The target was Rleg2_0895, a protein of the UPF0260 family, represented by a sequence that may cover only one domain of it: MNDLPFWKRKTLAEMTVAEWESLCDGCGLCCLNKIEEWDSGDIYFTSVSCKLLDGESCRCSSYENRWDFVPDCVQLTKENVPDIAWLPPTCGYRLVNEGRDLYWWHPLISGDPETVHAAGISARGRTINENEIDIDDLEDYVVDWPLTVGEEKDEEEEEA

The binder was a 123-residue nanobody, which began as: EVQLLESGGGLVQPGGSLRLSCAASGFTSKNATMSWVRQAPGKGPEWVSGIIWSDGNKYYADSVKGRFTISRDNSKNTLYLQMNSLRAEDTAVYYCARIDYDYDDDYEPEYYRGQGTLVTVSS

The two are predicted to dock like this:
């Protein structure tokens, strides 16, 4: 009998819609506006969120109809996740695609949807909605924290 | 109807021990994770420990590793937290929490939390 949870025993292609959706940790980082540097192609995150992101819940306010409001919103699919290099290092879709363990704060591990926020991973309380700024000033809002989430400060290398 | 009911809290001296229980009723799926979350007065919730119900893998916050042990009894559908070497900073209301990820009708997992049991560590 295989007692492993679905994210350890199934490929992404084998997952149901509900299982796929549950891999999202609710961090809200993928809904931040990004700037691509012209010469290197490097991606820089900003603290400026998509107009549909609720900054407190870190959930899209019109998820099912989001393309009616944001036509170029990226849909994460089983087919495109391997090719999206800018996914945050803690993203559940990225981790499972790479065969890595989910972090303790992921709701599937912790049993609690609030642990992603308590662990300092999510965008909660750290964003300004794009409707509240002049988009021509977007470069003034570049931040590093979306790229450094989940980084362990005191990872012990002692005899590891 | 589903229910999570915590018990076992109380007053204990520093260095003492308590065992918390969480009786889970109305749940039939093994596709779940159960956990303990605590909230000290005036502070936000703090995740303590979790167990993936299907494979029994256990996880602990750094603040409790080596002192607390999470466990389960599948026949009684009951979650436990053995708390040893208790410190004043362990004083909190301890909540049992559960996520079900075997749901037919929703796009989101189902989350449940009990009413909590108070642990006071005081000399």
């Amino acid at each position: 009998m295989n007692d492993l949870p679905f994210w350890k025993r199934k490929t992404l292609a084998e997952m149901t819609v509900a299982e796929w959706e549950s891999l999202c940790d609710g961090c809200g980082l993928c809904c931040l506006n990004k700037i691509e540097e012209w010469d290197s192609g490097d991606i820089y995150f900003t603290s400026v969120s998509c107009k549909l992101l609720d900054g407190e819940s870190c959930r899209c306010s019109s998820y099912e109809n989001r393309w009616d409001f944001v036509p170029d919103c990226v849909q994460l699919t089983k087919e495109n996740v391997p090719d999206i290099a800018w996914l945050p290092p803690t993203c559940g879709y990225r981790l499972v695609n790479e065969g890595r363990d989910l972090y303790w704060w992921h709701p599937l591990i912790s049993g609690d949807p609030e642990t992603v926020h308590a662990a300092g991973i999510s965008a909660r309380g750290r964003t300004i909605n794009e409707n509240e700024i002049d988009i021509d000033d977007l470069e003034d809002y570049v931040v590093d924290w979306p790229l450094t989430v989940g980084e362990e400060k005191d990872e012990e290398e002692e005899e590891a | 109807e589903v229910q999570l009911l915590e018990s076992g809290g109380g007053l204990v001296q520093p260095g003492g021990s308590l065992r918390l229980s969480c009786a889970a009723s109305g749940f039939t799926s093994k596709n779940a994770t159960m956990s303990w979350v605590r909230q000290a007065p005036g502070k936000g919730p703090e995740w303590v420990s979790g167990i993936i119900w299907s494979d029994g893998n256990k996880y602990y916050a750094d603040s409790v590793k080596g002192r607390f042990t999470i466990s389960r009894d599948n026949s009684k559908n009951t979650l436990y937290l053995q708390m040893n070497s208790l410190r004043a900073e362990d004083t909190a209301v301890y909540y049992c929490a559960r996520i079900d990820y075997d749901y037919d009708d929703d796009y989101e997992p189902e989350y449940y939390r009990g009413q909590g049991t108070l642990v006071t560590v005081s000399s």

Residues are numbered sequentially along each chain, not by an antibody scheme. The site on the target brought together an N-terminal stretch containing Asp3, Pro5, Phe6 and Trp7, a helix bearing Ala18, and a segment running from Trp104 through Leu108 and Ile109 to Thr115. All structures and binding outcomes described here were computed, not measured. In each round, a script made substitutions in the best design so far, termed the incumbent.

## Round 1: Tyr101Lys + Tyr103Ile

Tyr101Lys + Tyr103Ile replaced two CDR3 tyrosines, the first resting against target Phe6, Trp7 and Leu108, the second against target Ala18. When binding was examined, the predicted result was a large loss relative to the starting design. The variant could not be placed reliably on the target. Lost aromatic packing was a plausible cause, although the two substitutions were not separated.

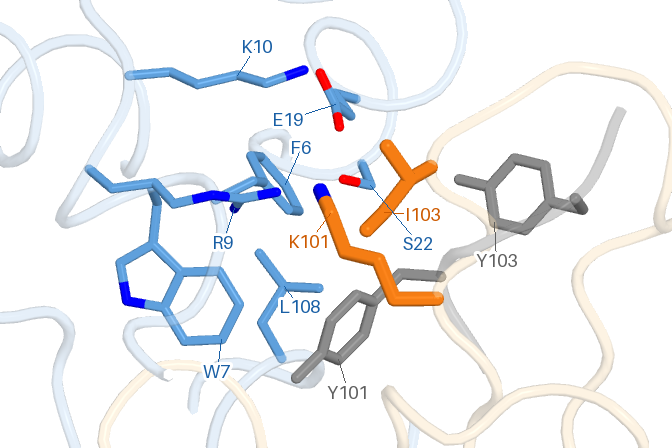
Tyr101Lys + Tyr103Ile is overlaid on the earlier pose, with old side chains in gray, new ones in orange and target residues, including Phe6, Trp7 and Leu108, in blue. In every panel, a dashed line is a polar contact in that particular model; the description keeps to bonds found in a majority of the models.

## Round 2: Tyr101Glu

Tyr101Glu changed only the ring beside target Phe6, Trp7 and Leu108. Binding was expected to decrease sharply relative to the incumbent, and no dependable complex emerged. A carboxylate is costly to strip of water, and this nonpolar patch probably offered nothing in return.

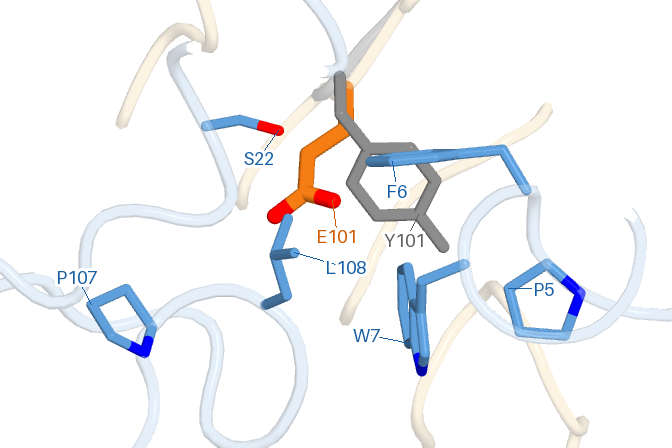
Tyr101Glu is superimposed on the earlier pose beside target Phe6, Trp7 and Leu108.

## Round 3: Asp55Tyr

Asp55Tyr enlarged a CDR2 residue that lay against target Asp3. Given this substitution, the nanobody was predicted to bind far worse. Its position on the target became uncertain, so contacts could not explain the loss, though a bulky ring may have fitted poorly beside the target's N-terminal loop.

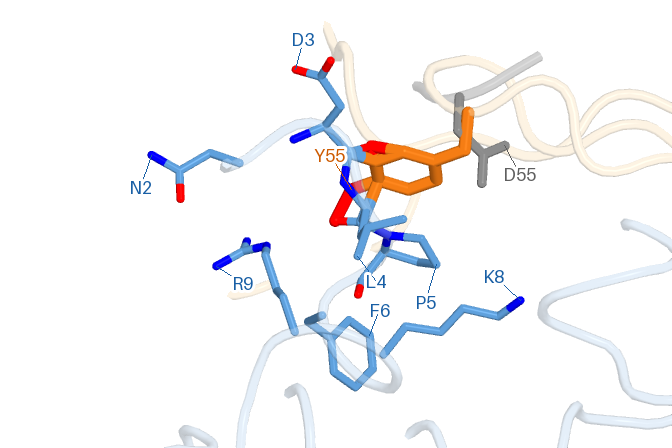
Asp55Tyr is shown with target Asp3, Leu4 and Lys8.

## Round 4: Tyr101Met

Tyr101Met exchanged the ring that met target Phe6, Trp7 and Leu108 for a flexible, nonpolar chain. It severely hurt predicted binding and left no trustworthy pose. Hydrophobicity alone therefore seemed insufficient, suggesting that the broad, rigid shape of tyrosine mattered.

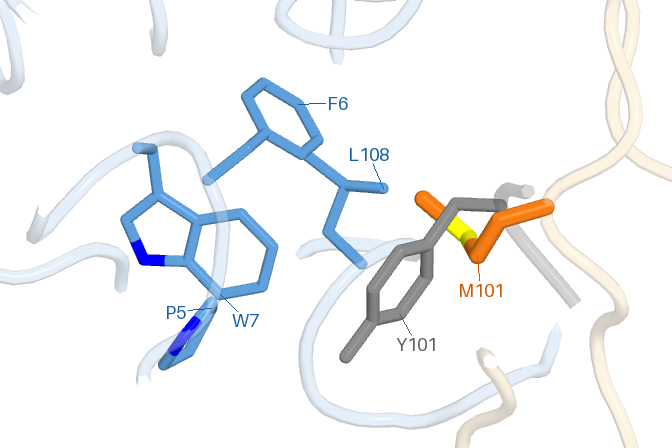
Tyr101Met appears beside target Pro5, Phe6, Trp7 and Leu108.

## Round 5: Thr33Val + Ile99His

Thr33Val + Ile99His altered CDR1 and CDR3 together. Thr33 had hydrogen-bonded to the backbone of target Leu108 and touched Ile109, while Ile99 had rested on target Leu108 and Gly111. The computed result was a gain in binding, and both substitutions were carried forward.

In a shifted pose, Val33 lay against target Ile109, and His99 hydrogen-bonded to the target backbone at Leu108 and Gly111 while contacting Ile109, Ser110 and Gly111. Binder Trp47 reached target Ile109, and binder Asp55 gained contact with target Leu4 and a salt bridge to Lys8. Binder Ser35 and Trp47 lost their hydrogen bonds to the backbone of target Ser110, and binder Val37 left target Asp112. Histidine can both donate and accept hydrogen bonds, which may have suited this exposed backbone, but the gain belonged to the pair.

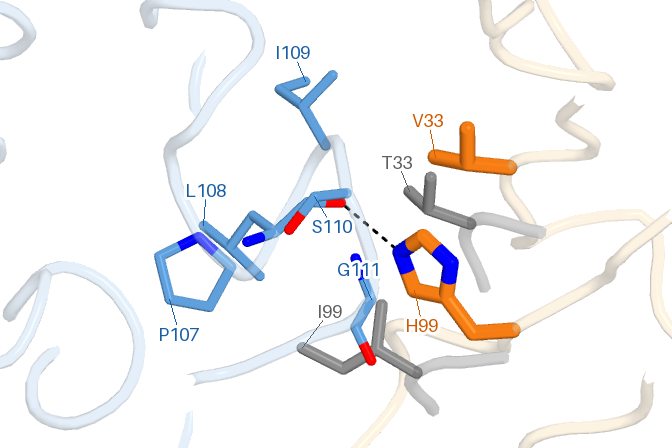
Thr33Val + Ile99His is shown along target Pro107 to Gly111.

## Round 6: Lys30Met

Lys30Met removed a CDR1 charge that formed a salt bridge with target Asp3 in the incumbent. Binding was expected to increase, and the variant became the new incumbent. Met30 made no persistent contact with the target, so the contacts did not explain the gain. Exposed salt bridges often contribute little, which may be why this one could be spared.

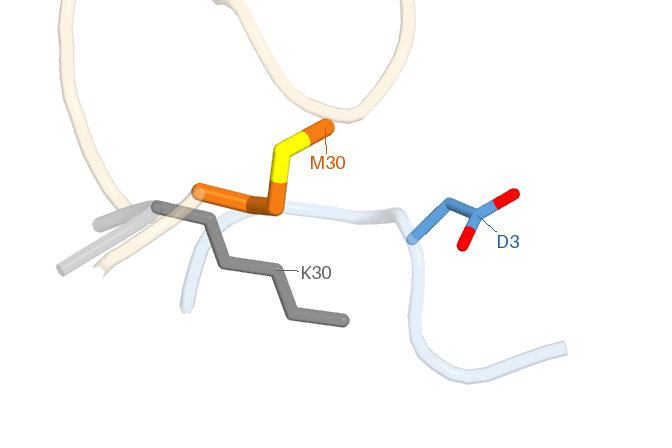
Lys30Met is shown with target Asp3.

## Round 7: Val33Thr

Val33Thr restored threonine where valine touched target Ile109. With this reversion, the nanobody was predicted to bind far worse.

Thr33 kept that contact and regained its hydrogen bond to the backbone of target Leu108, while binder His99 lost its own bond there. Binder Trp47 and Ala61 parted from target Ile109 and Trp104, respectively, although binder Ile52 gained target Ile109 and binder Tyr111 gained target Gly111. Because threonine and valine are similar in size, the hydroxyl was the likely cause, perhaps by competing with His99 for the same stretch of backbone.

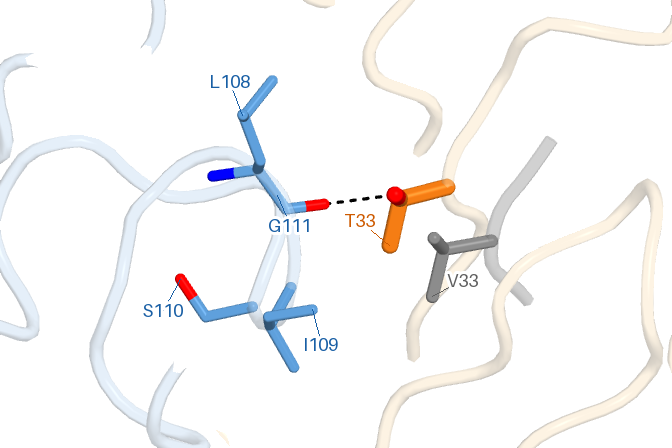
Val33Thr appears beside target Leu108 to Gly111.

## Round 8: Ser54Thr + Tyr59Phe

Ser54Thr + Tyr59Phe made two conservative changes in CDR2. Ser54 had hydrogen-bonded to the backbone of target Asp3, and Tyr59 had hydrogen-bonded to target Asp101 while lying against it, Trp104 and Ile109. The pair greatly weakened predicted binding, and no reliable arrangement was found. Either crowding by the added methyl group or loss of the tyrosine hydroxyl could have been responsible.

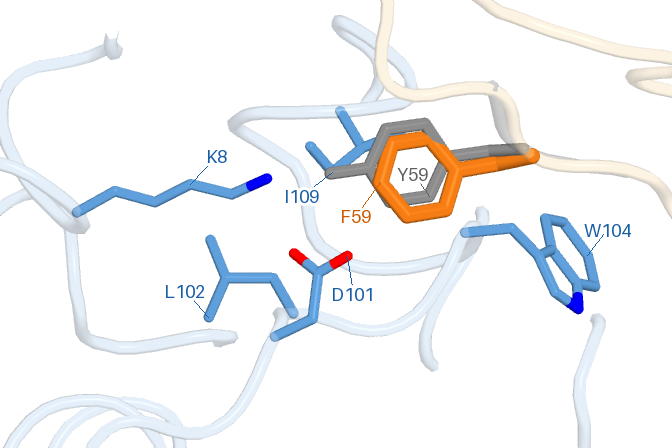
Tyr59Phe is overlaid on the earlier pose near target Asp101, Trp104 and Ile109.

## Round 9: Asn57Ser + His99Tyr

Asn57Ser + His99Tyr replaced an asparagine hydrogen-bonded to target Asp101 and the histidine bonded to the target backbone at Leu108 and Gly111. The modelled result was a loss of binding relative to the incumbent.

Ser57 only grazed target Lys8, and Tyr99 rested on target Pro107, Gly111 and Pro113 without histidine's hydrogen bonds. As the pose shifted, binder Val33 moved from target Ile109 to Leu108 and Gly111, binder Trp47 traded target Ile109 for a backbone bond to Ser110, and binder Asp55 left target Leu4. The new contacts apparently did not repay those surrendered.

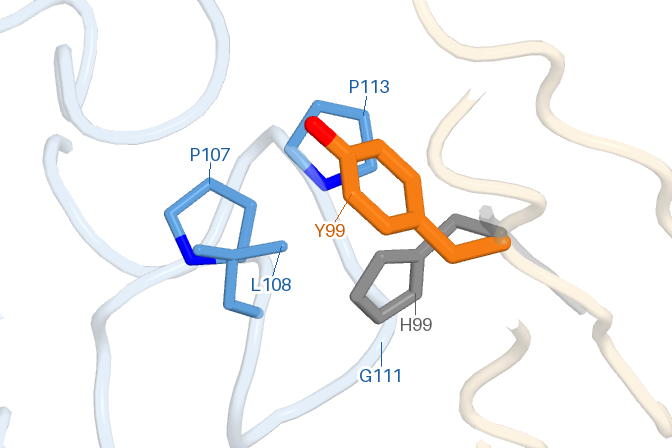
His99Tyr is shown near target Pro107, Gly111 and Pro113, with the old binder laid onto the new pose.

## Round 10: His99Phe + Tyr101Lys

His99Phe + Tyr101Lys changed the residues that engaged target Leu108 to Gly111 and target Pro5 to Trp7, respectively. Binding was expected to fall steeply, and the complex could not be modelled with confidence. Phenylalanine lacks histidine's polar nitrogens and lysine lacks a ring, so both patches may have suffered.

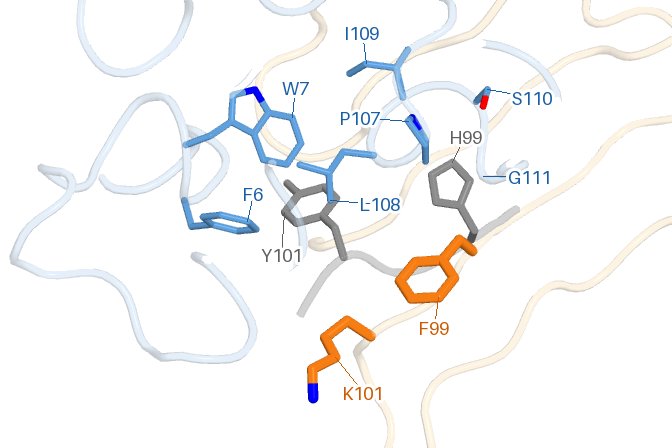
His99Phe + Tyr101Lys is superimposed on the earlier pose near target Phe6, Trp7, Leu108 and Gly111.

## Round 11: His99Tyr

His99Tyr alone replaced the side chain bonded to the backbone of target Leu108 and Gly111. The resulting nanobody was predicted to bind far worse and had no well-defined pose. Tyrosine's hydroxyl probably sat too far out to stand in for the ring nitrogens. Why the loss had been milder alongside Asn57Ser remained unclear.

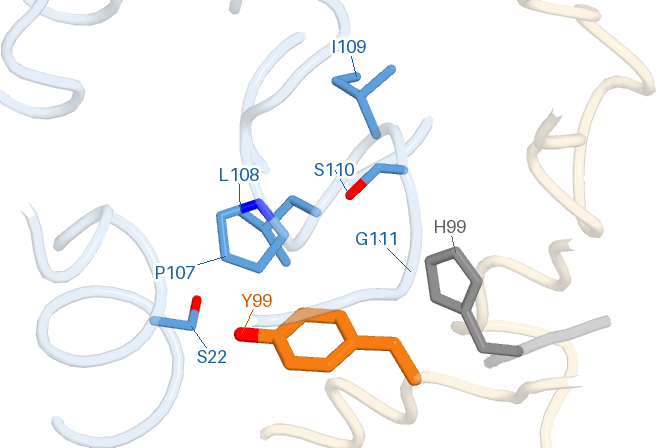
His99Tyr appears with target Ser22 and Pro107 to Gly111.

## Round 12: His99Tyr + Tyr103Phe

His99Tyr + Tyr103Phe combined the same histidine replacement with a change to the ring touching target Phe6, Ala18, Glu19, Ser22 and Leu108. It badly hurt predicted binding. Tyr99 contacted only target Gly111, whereas Phe103 kept every partner except target Leu108. Given the preceding round, the missing hydrogen bonds at position 99 were the likelier cause.

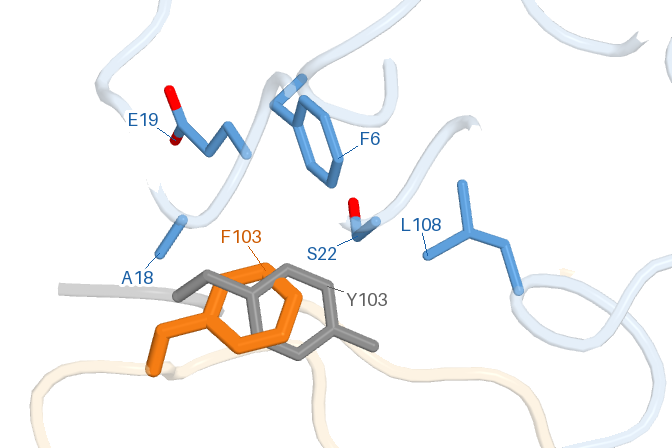
Tyr103Phe is shown against target Phe6, Ala18, Glu19, Ser22 and Leu108.

## Round 13: Tyr103Phe

Tyr103Phe alone removed the hydroxyl from the ring lying against target Phe6, Ala18, Glu19, Ser22 and Leu108. The computed result was approximate parity in binding with the incumbent, which was retained. Phe103 preserved all of those contacts, suggesting that the ring did the work here and that His99Tyr accounted for the previous loss.

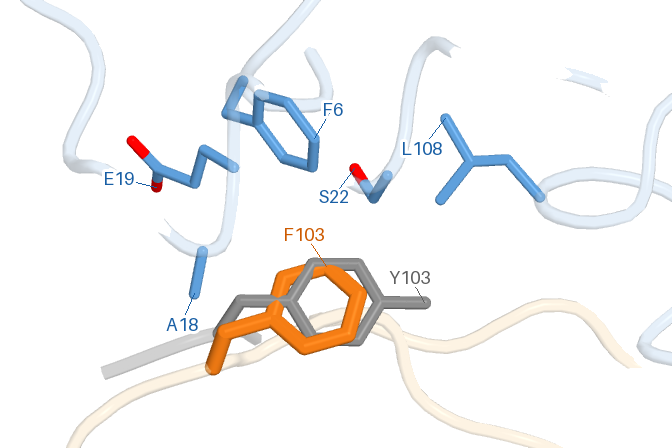
Tyr103Phe appears among target Phe6, Ala18, Glu19, Ser22 and Leu108.

## Round 14: His99Trp

His99Trp put a larger nitrogen-bearing ring where histidine met target Leu108 to Gly111. Binding was expected to decrease greatly, and no credible placement emerged. Although indole can donate a hydrogen bond, it was probably too bulky to approach the backbone as imidazole had.

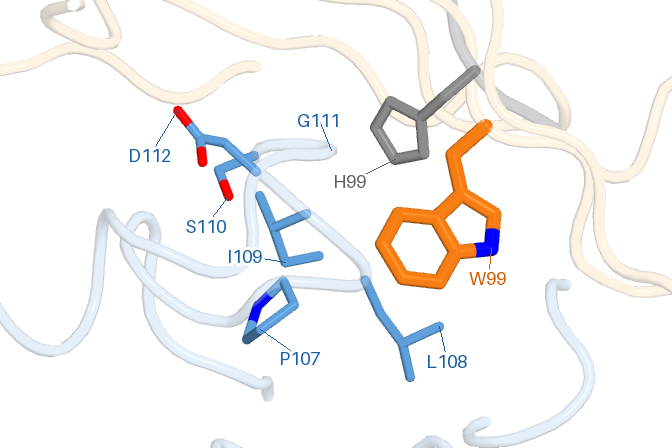
His99Trp is shown along target Pro107 to Asp112.

## Round 15: Asp55Asn + His99Ser

Asp55Asn + His99Ser neutralized the residue that touched target Leu4 and paired with Lys8, and shortened the one bonded to target Leu108 and Gly111. Given both, the nanobody was predicted to bind far worse, with its orientation unresolved. Asparagine cannot form a salt bridge and serine may have lacked reach, but their contributions could not be separated.

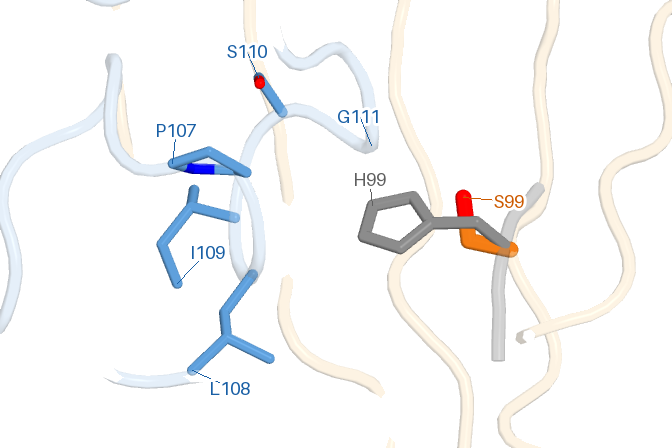
His99Ser is overlaid on the earlier pose beside target Pro107 to Gly111.

## Round 16: Asn57Gly

Asn57Gly removed the CDR2 side chain hydrogen-bonded to target Asp101. It left predicted binding essentially unchanged and was not carried forward. Gly57 made only marginal contact with target Lys8, binder Tyr59 gained a hydrogen bond to that lysine, and binder Tyr103 lost contact with target Leu108. The asparagine's bond thus seemed either minor or replaceable.

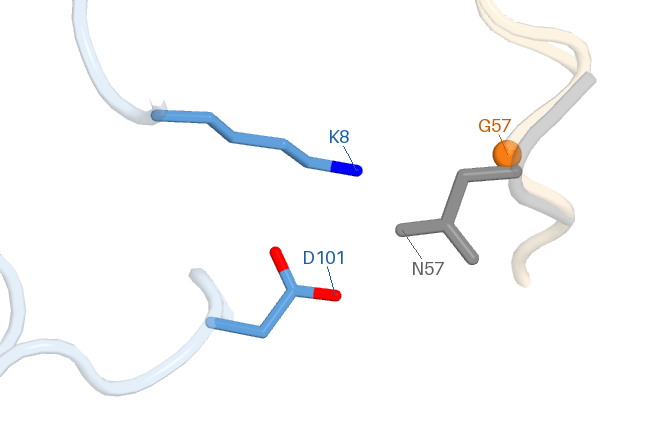
Asn57Gly is shown with target Lys8 and Asp101.

## Round 17: Val33Asp + Tyr101Thr

Val33Asp + Tyr101Thr replaced the valine against target Ile109 and the tyrosine against target Pro5, Phe6 and Trp7. The predicted result was a large loss of binding, with no convincing model of the complex. A charge beside isoleucine and a small residue in place of a ring were both plausible causes, consistent with the earlier substitutions at these positions.

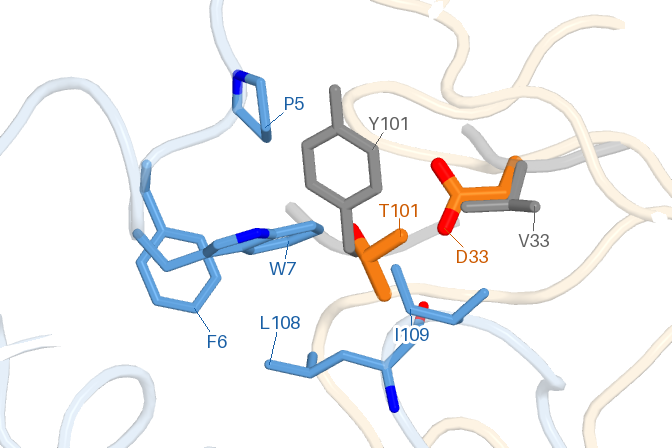
Val33Asp + Tyr101Thr is superimposed on the earlier pose near target Pro5, Phe6, Trp7 and Ile109.

## The final design and the target's preferences

The best design was the incumbent from round 6, carrying Lys30Met + Thr33Val + Ile99His: EVQLLESGGGLVQPGGSLRLSCAASGFTSMNAVMSWVRQAPGKGPEWVSGIIWSDGNKYYADSVKGRFTISRDNSKNTLYLQMNSLRAEDTAVYYCARHDYDYDDDYEPEYYRGQGTLVTVSS

It was predicted to bind far better than the starting design, although its modelled interface was only moderately confident.

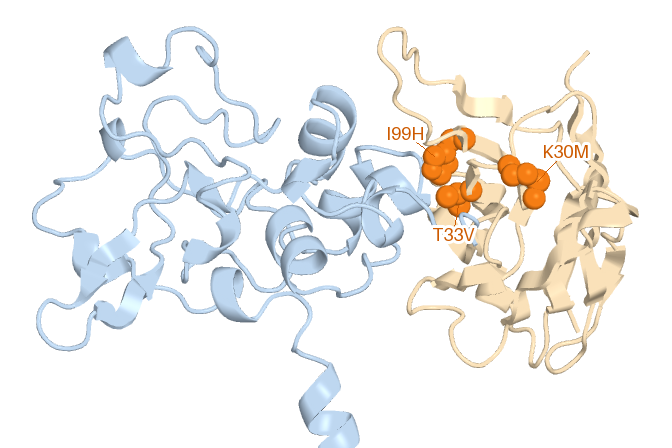
The final complex is shown with the target in pale blue, the binder in pale orange and the Lys30Met, Thr33Val and Ile99His side chains as orange spheres.

The predictions favored a binder that met the target backbone at Leu108 and Gly111 with histidine at position 99, supported by a small nonpolar valine at position 33 against target Ile109. Every variant that replaced this histidine fared worse, and even threonine at position 33 was costly alongside it. They also favored two aromatic residues in CDR3. Tyr101 covered target Pro5, Phe6 and Trp7, and no variant with a charged, flexible or small residue there kept its predicted binding. Position 103, facing target Phe6 and the Ala18 helix, accepted tyrosine or phenylalanine.

In CDR2, the preferred arrangement kept Asp55 near target Lys8, Ser54 on the backbone of target Asp3, and Tyr59 against target Asp101, Trp104 and Ile109, although binder positions 54 and 59 were only changed together. Framework Trp47 added packing on target Trp104, Ile109 and Ser110. Binder position 57 tolerated glycine, and position 30 did better with methionine than lysine despite making no steady contact. The changes to avoid, on these predictions, were larger rings at position 99, polarity at 33, loss of the ring at 101 and a bulky aromatic at 55.